User: A leucine on one of the target's helices sits amid the site, surrounded by binder side chains. The target is a response regulatory domain-containing protein from Nitrospirota, possibly just one domain of it, and the partner is a 63-residue minibinder.

Target: MKILVVDDNKENLKLLNIIVESGGHITILARDGEEAVETAKREIPDLILMDIRMPKMDGIEAAKILKSEQSTAKIPIIALTAYAMIEEEEKLGKEWFDGYLTKPAGVKDILEVIDEITQQKGERYDTTD

Starting binder: PTILERLKEMLREEYGDDPDILEAFELAVEYLKERGMDPEENALIVQAKAIELYKEMKEAEAQ

In silico complex, binder last:
């Protein structure tokens, strides 16, 4: 699957890329919310894994834009959130995010949430054959 | 290669082959092992700890 990974920290982004690719996915990278929106509109990824705390355009703003536009509104968005902020981010992002990961997320946790959400999205097929 | 092997190489490239980052990486791996944590499963923690230790090494050298 094609997964857009968004994080403003270059080192985090590179490691997240490694982890997601280890699950057999193709990654696309963005370093801020504006780039994430532009890239998602261009590439139409199957899922977006996005850090909420970013300079310029944060992840909540980016998610709102993506969910408001027909071409990207159906793309699942998983929020990456700091442990200390999980309650507040759940309140703020419940309408705009399809799942959450608490940083620092484990390798298994990242791969499991991706598989869980994409299985829900990708298992919708007619089996009456 | 394992996720830890790829992380080690990524850090080496990012830090210009500074041997201190590789030492910090190995210390971070040992830090997790001493606490019963699998470094491969917790690669994001290994990365964060290695960078923290590297900064501490550089700060100590500046003093």
């Amino acid at each position: 699957m094609k997964i857009l990974v968004v994080d403003d920290n270059k080192e985090n982004l590179k490691l997240l890329n490694i982890i997601v690719e280890s699950g057999g996915h193709i990654t696309i990278l963005a370093r801020d919310g504006e780039e994430a929106v532009e890239t998602a509109k261009r590439e139409i990824p199957d899922l977006i894994l996005m850090d909420i705390r970013m300079p310029k355009m944060d992840g909540i703003e980016a998610a709102k834009i993506l969910k408001s536009e027909q071409s990207t509104a159906k793309i699942p968005i998983i929020a990456l959130t700091a442990y200390a902020m999980i309650e507040e981010e759940e309140k703020l992002g419940k309408e705009w995010f399809d799942g959450y990961l608490t940083k620092p997320a484990g390798v298994k946790d990242i791969l499991e949430v991706i598989d869980e959400i994409t299985q829900q999205k990708g298992e919708r097929y007619d089996t009456t054959d | 290669p394992t996720i830890l092997e790829r992380l080690k190489e990524m850090l080496r490239e990012e830090y210009g082959d500074d041997p201190d980052i590789l030492e910090a990486f190995e210390l971070a791996v040992e830090y997790l092992k001493e606490r019963g944590m699998d470094p491969e499963e917790n690669a994001l923690i290994v990365q964060a700890k290695a960078i923290e230790l590297y900064k501490e090494m550089k700060e100590a050298e500046a003093q």

How do they meet?

Model: All structures and binding outcomes here are computed, and none is measured. That leucine is Leu15, on a target helix that also presents Lys14, Ile18, Ile19 and Glu21. The binder's first and third helices lie against it, while the binder's third helix and the loop before it reach the target stretch from Pro104 to Lys108.

User: Binder Leu44, in the third helix, rests against target Leu15 and Ile19. I only have budget for designs predicted to improve binding. Does L44M qualify?

Model: It qualifies; predicted binding goes up, making this the running best. Met44 keeps target Leu15, gives up Ile19, and reaches Leu16, Lys103, Pro104 and Ala105. The longer, unbranched side chain probably suits the space between the target's helix and loop.

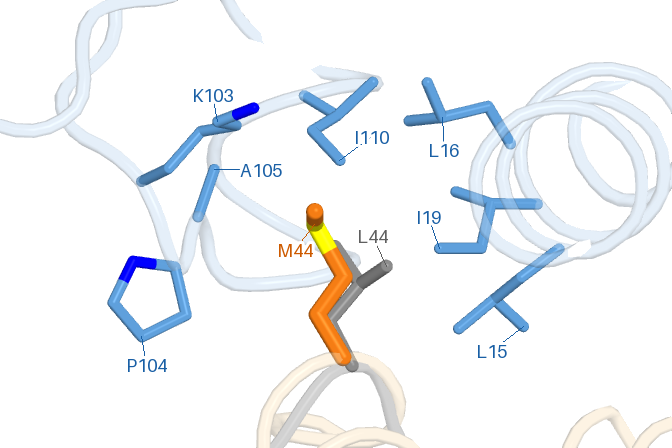
L44M near target Leu15, Leu16 and Pro104, with the old side chain gray, the new one orange and target residues blue. Throughout, dashed lines are the polar contacts of just the one model drawn; the discussion ignores those that don't recur across predictions.

User: Binder Gly16, in a loop, and Ala48, in the third helix, have no lasting contact with the target. Evaluate the effect of G16N/A48M on affinity.

Model: Predicted affinity increases, and both changes join the running best. Met48 lies against target Pro104, while Asn16 makes no steady contact. Binder Glu14 also gains a salt bridge to target Lys10 and leans on Lys14. Covering the proline's nonpolar ring plausibly helps, though neither change is tested alone.

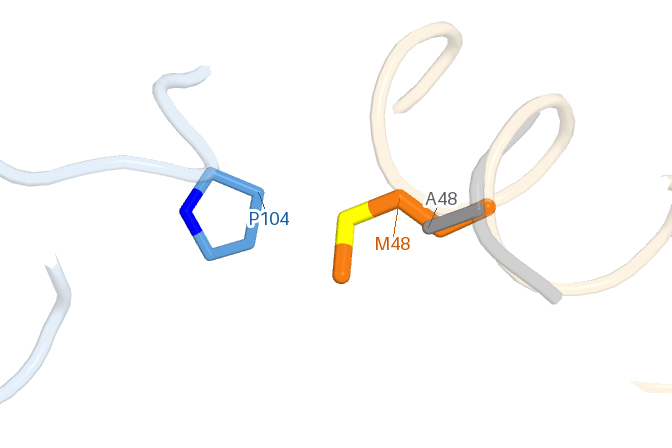
A48M beside target Pro104.

User: In the loop before the third helix, binder Glu40 grazes target Val107. Glu41 nestles against Gly106, Val107 and Lys108, hydrogen-bonding to the backbone of the latter two, but sits near the like-charged Asp109. Is E40A/E41M likely to make the binder stickier?

Model: No, it is predicted to be less sticky, so the running best stays. Ala40 still grazes Val107. Met41 keeps only its packing and backbone-to-backbone bond with Val107, and binder Ile3 and Leu7 lose target Ile19 and Leu15, respectively. Losing the carboxylate's hydrogen bonds may cost more than easing repulsion gains, although Ala40 could contribute.

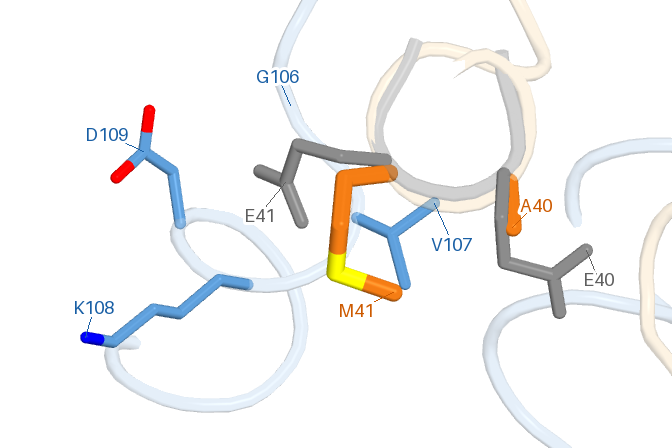
E40A/E41M beside target Gly106, Val107, Lys108 and Asp109.

User: In the first helix, binder Met10 touches target Lys14 and Ile18, and binder Glu14 forms salt bridges with target Lys10 and Lys14. Does M10Q/E14Q qualify for my budget?

Model: It doesn't; predicted binding goes down. Gln10 keeps the methionine's partners, while Gln14 trades the salt bridges for packing and a hydrogen bond with target Glu11. A neutral amide probably serves the lysines less well than an acid, but the added polarity at position 10 may also matter.

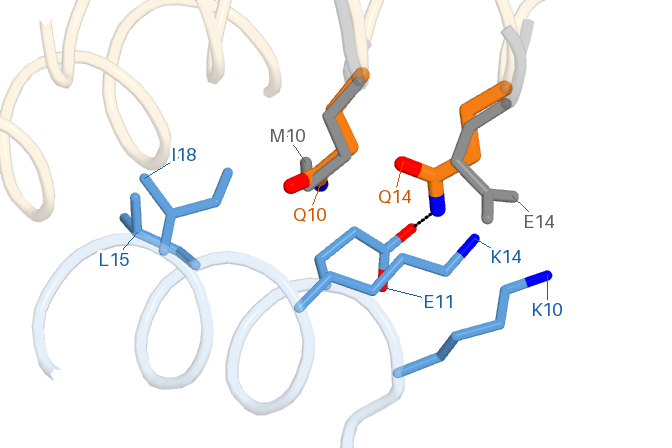
M10Q/E14Q with target Lys10, Glu11, Lys14, Leu15 and Ile18.

User: Also in the first helix, binder Ile3 sits among target Ile18, Ile19, Ser22 and Val107, and Leu7 meets Leu15. Evaluate the effect of I3Q/L7K on affinity.

Model: Predicted affinity decreases sharply. The binder has no reliable placement, so new contacts cannot be described. An amide and a charge are probably costly to bury against this greasy surface, though their shares cannot be separated.

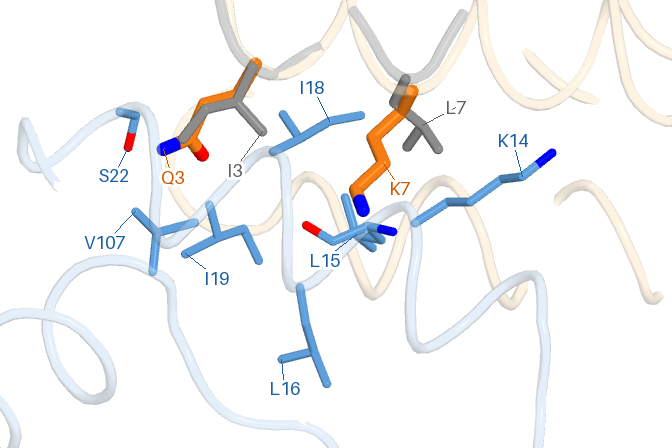
I3Q/L7K overlaid on the earlier design's pose, near target Leu15, Ile18, Ile19 and Val107.

User: Binder Leu7 touches target Leu15, and binder Glu14 pairs with target Lys10 and Lys14. Is L7R/E14N likely to make the binder stickier?

Model: No, likely far less sticky, and the predicted arrangement is again too uncertain to read. The design puts a charge where a nonpolar contact was and removes the lysines' acidic partner. Either could explain the drop.

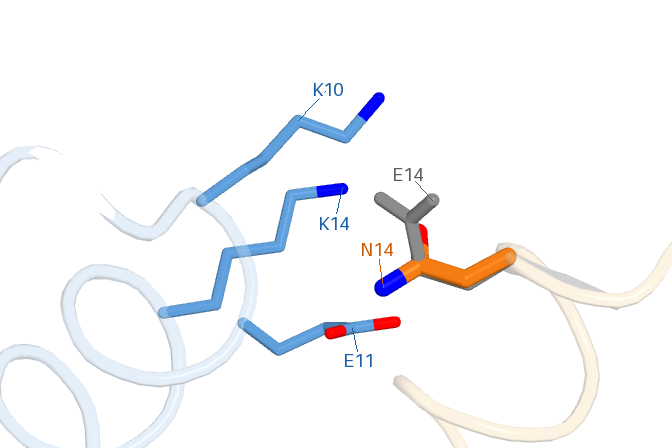
E14N beside target Lys10, Glu11 and Lys14.

User: Binder Gln47, in the third helix, touches target Glu11 and Leu15 and hydrogen-bonds to the Glu11 backbone. Does Q47N earn a place in my budget?

Model: It doesn't; predicted binding goes down. Asn47 retains only Leu15. Binder Glu14 also loses its bridge to target Lys10, and binder Ala43 loses Leu15. The shorter amide apparently cannot reach Glu11, which may matter in this setting.

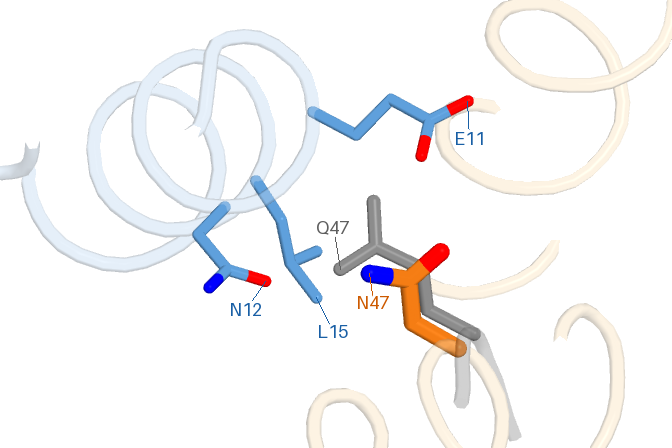
Q47N with target Glu11, Asn12 and Leu15.

User: Binder Ala24, in the second helix, has no stable target contact, and the running best still has Gln47 against target Glu11 and Leu15. Evaluate the effect of A24G/Q47N on affinity.

Model: Predicted affinity increases, and this pair enters the running best. Asn47 again touches only Leu15, so the Glu11 hydrogen bond is dispensable. Binder Met10 gains contact with target Glu11, and binder Glu14 now lies against target Lys10. Since Q47N alone is unfavorable, Gly24 makes the difference here, yet it has no steady contact. It might let the helices settle differently, but the contacts do not establish why.

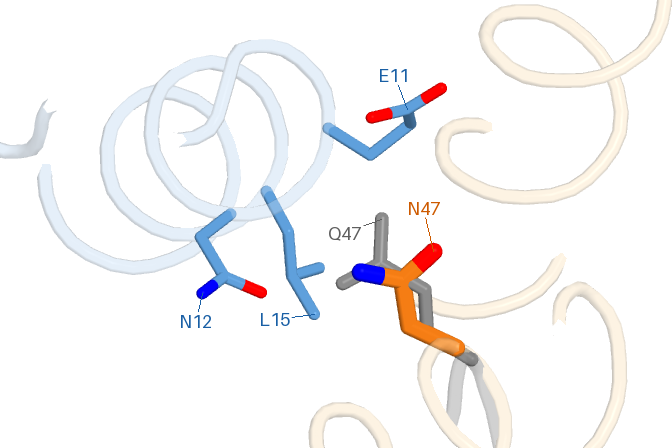
Q47N with target Glu11, Asn12 and Leu15.

User: Binder Lys49 and Met57, in the third helix, make no sustained contact with the target. Is K49R/M57L likely to make the binder stickier?

Model: No, predicted binding is about unchanged, so the running best stands. Neither new residue engages the target, and each preserves the old one's general chemistry.

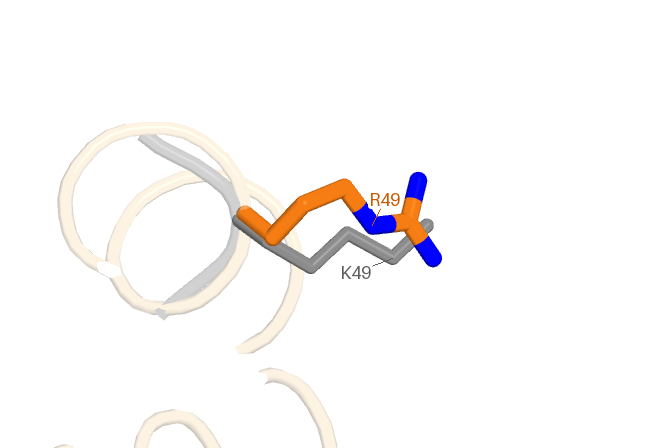
K49R, with no target residue close enough to draw.

User: Binder Lys33, in the second helix, and Leu53, in the third, also lack steady target contacts. Does K33R/L53R qualify for my budget?

Model: It doesn't; predicted binding is flat. Both arginines stay off the interface. Binder Asn47 picks up a hydrogen bond to target Asn12, without an evident benefit.

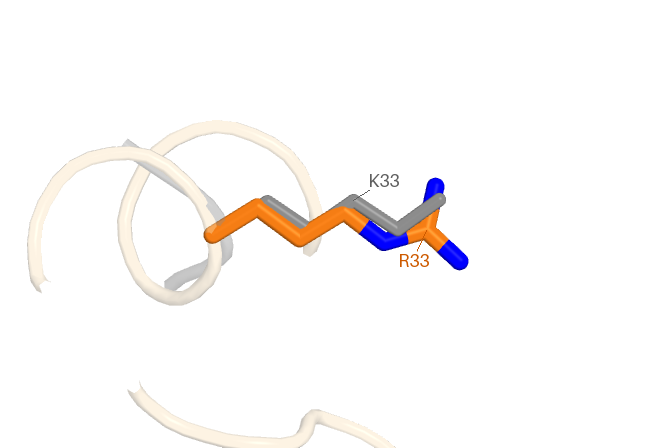
K33R, with no target residue in drawing range.

User: Binder Glu59, late in the third helix, has no regular target partner, like Lys49. Evaluate the effect of K49R/E59A on affinity.

Model: There is no discernible effect on predicted affinity. Neither Arg49 nor Ala59 finds a partner, so the charge removed probably lies too far away to matter.

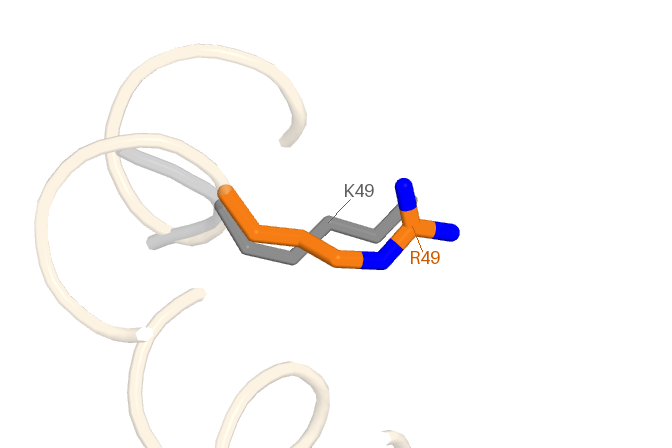
K49R, with no target residue nearby.

User: Binder Lys55, in the third helix, is off the interface along with Lys33. Is K33R/K55Y likely to make the binder stickier?

Model: No, the prediction is about the same. Tyr55 and Arg33 form no lasting contacts, and an aromatic ring presumably adds little without a surface to rest on.

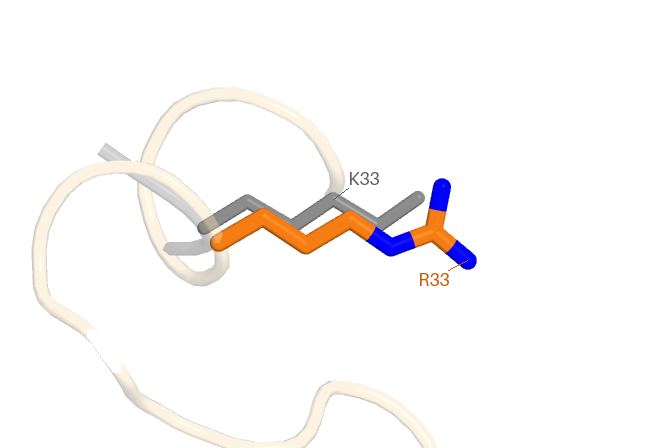
K33R, shown without target residues because none is close.

User: Binder Ile3 fits among target Ile18, Ile19, Ser22 and Val107, and Ala43, in the third helix, touches Leu15. Does I3M/A43W qualify for my budget?

Model: It doesn't; predicted binding goes down steeply, and no dependable bound arrangement emerges. Both replacements are hydrophobic, so shape is the likely problem. Tryptophan may overfill the space beside Leu15, or methionine may fit less snugly than the branched isoleucine.

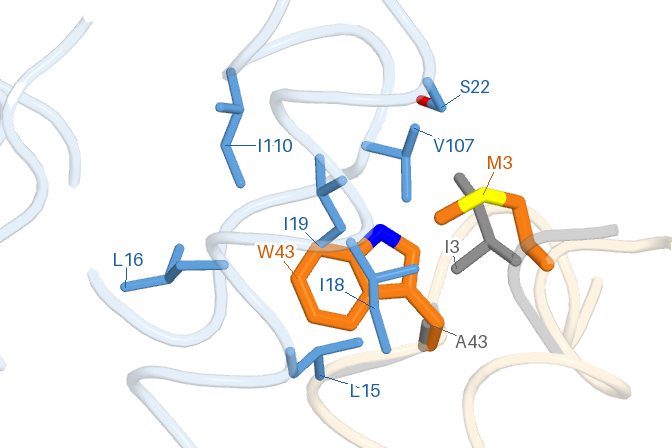
I3M/A43W overlaid on the earlier design's pose, near target Leu15, Ile18, Ile19 and Val107.

User: Binder Arg6, in the first helix, lies along target Ile18 and forms a salt bridge with Glu21. Evaluate the effect of R6N on affinity.

Model: Predicted affinity decreases greatly. Asn6 still touches Ile18, but the salt bridge is gone. With this the only change, arginine's reach and positive charge look important, probably because they secure the first helix to target Glu21.

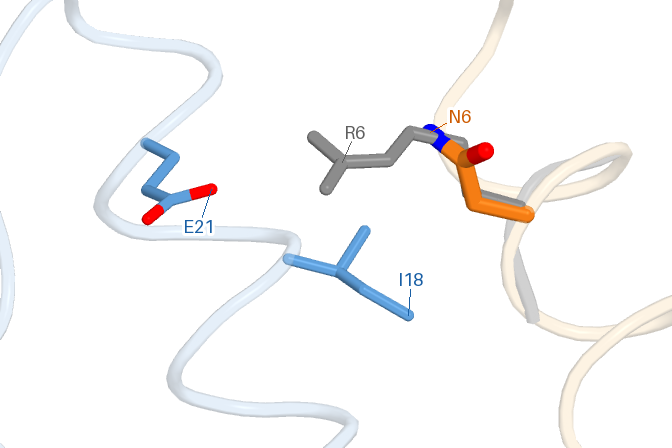
R6N beside target Ile18 and Glu21.

User: Binder Lys33 has no steady target contact. Is K33R alone likely to make the binder stickier?

Model: No, predicted binding is essentially unchanged. Arg33 keeps the charge and stays off the interface, consistent with the paired designs that contain it.

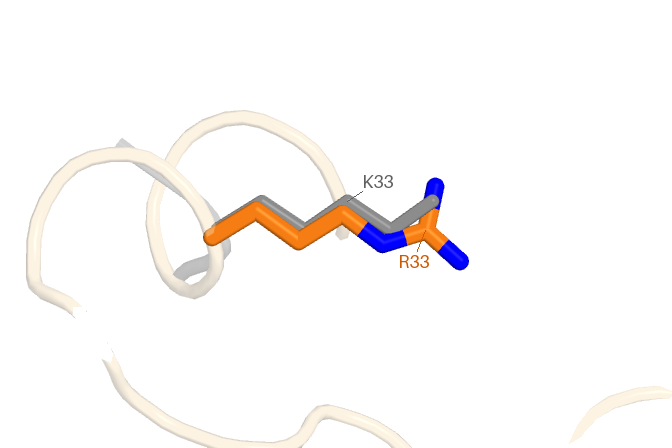
K33R, with no target residue near enough to show.

User: Binder Leu11, in the first helix, brushes target Glu11, and Ile51, in the third, rests against that same glutamate. Does L11F/I51V qualify for my budget?

Model: It doesn't; predicted binding goes down, so the running best remains. Phe11 and Val51 keep the same contacts, and binder Asn47 gains a hydrogen bond to target Asn12. These contacts do not explain the decline, and neither change can be singled out.

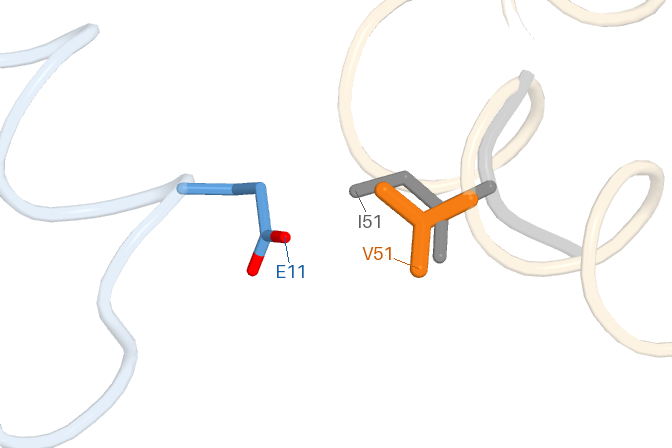
I51V beside target Glu11.

User: Which design is best overall, and what does this target want?

Model: The best carries G16N/A24G/L44M/Q47N/A48M. It is predicted to bind far better than the start, with a confidently modelled interface.

Final binder: PTILERLKEMLREEYNDDPDILEGFELAVEYLKERGMDPEENAMIVNMKAIELYKEMKEAEAQ

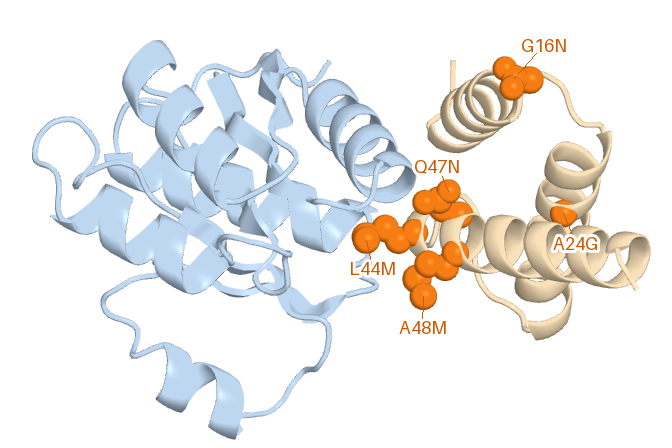
The final complex, with the target pale blue, the binder pale orange and side chains that differ from the start as orange spheres.

The predictions favor a fitted nonpolar center. Binder Ile3 covers target Ile18, Ile19 and Val107, while Leu7 and the small Ala43 meet Leu15. Methionine at binder position 44 links Leu15 to the Pro104 region, where Ile45 and Met48 also sit, though the evidence for Met48 comes from a paired change.

Around that center, they favor matched polar groups: binder Arg6 for target Glu21, binder Glu14 for target Lys10 and Lys14, and binder Glu41 for the backbone of target Val107 and Lys108. Of these, only Arg6 is tested alone. Binder Asn47, against Leu15, is favored in company with Gly24 but not without it.

The predictions argue against losing those charged side chains, placing polar residues at binder positions 3 and 7, or combining methionine at 3 with a bulky ring at 43. The changes tried at the noncontacting positions 33, 49, 53, 55, 57 and 59 offer no predicted gain.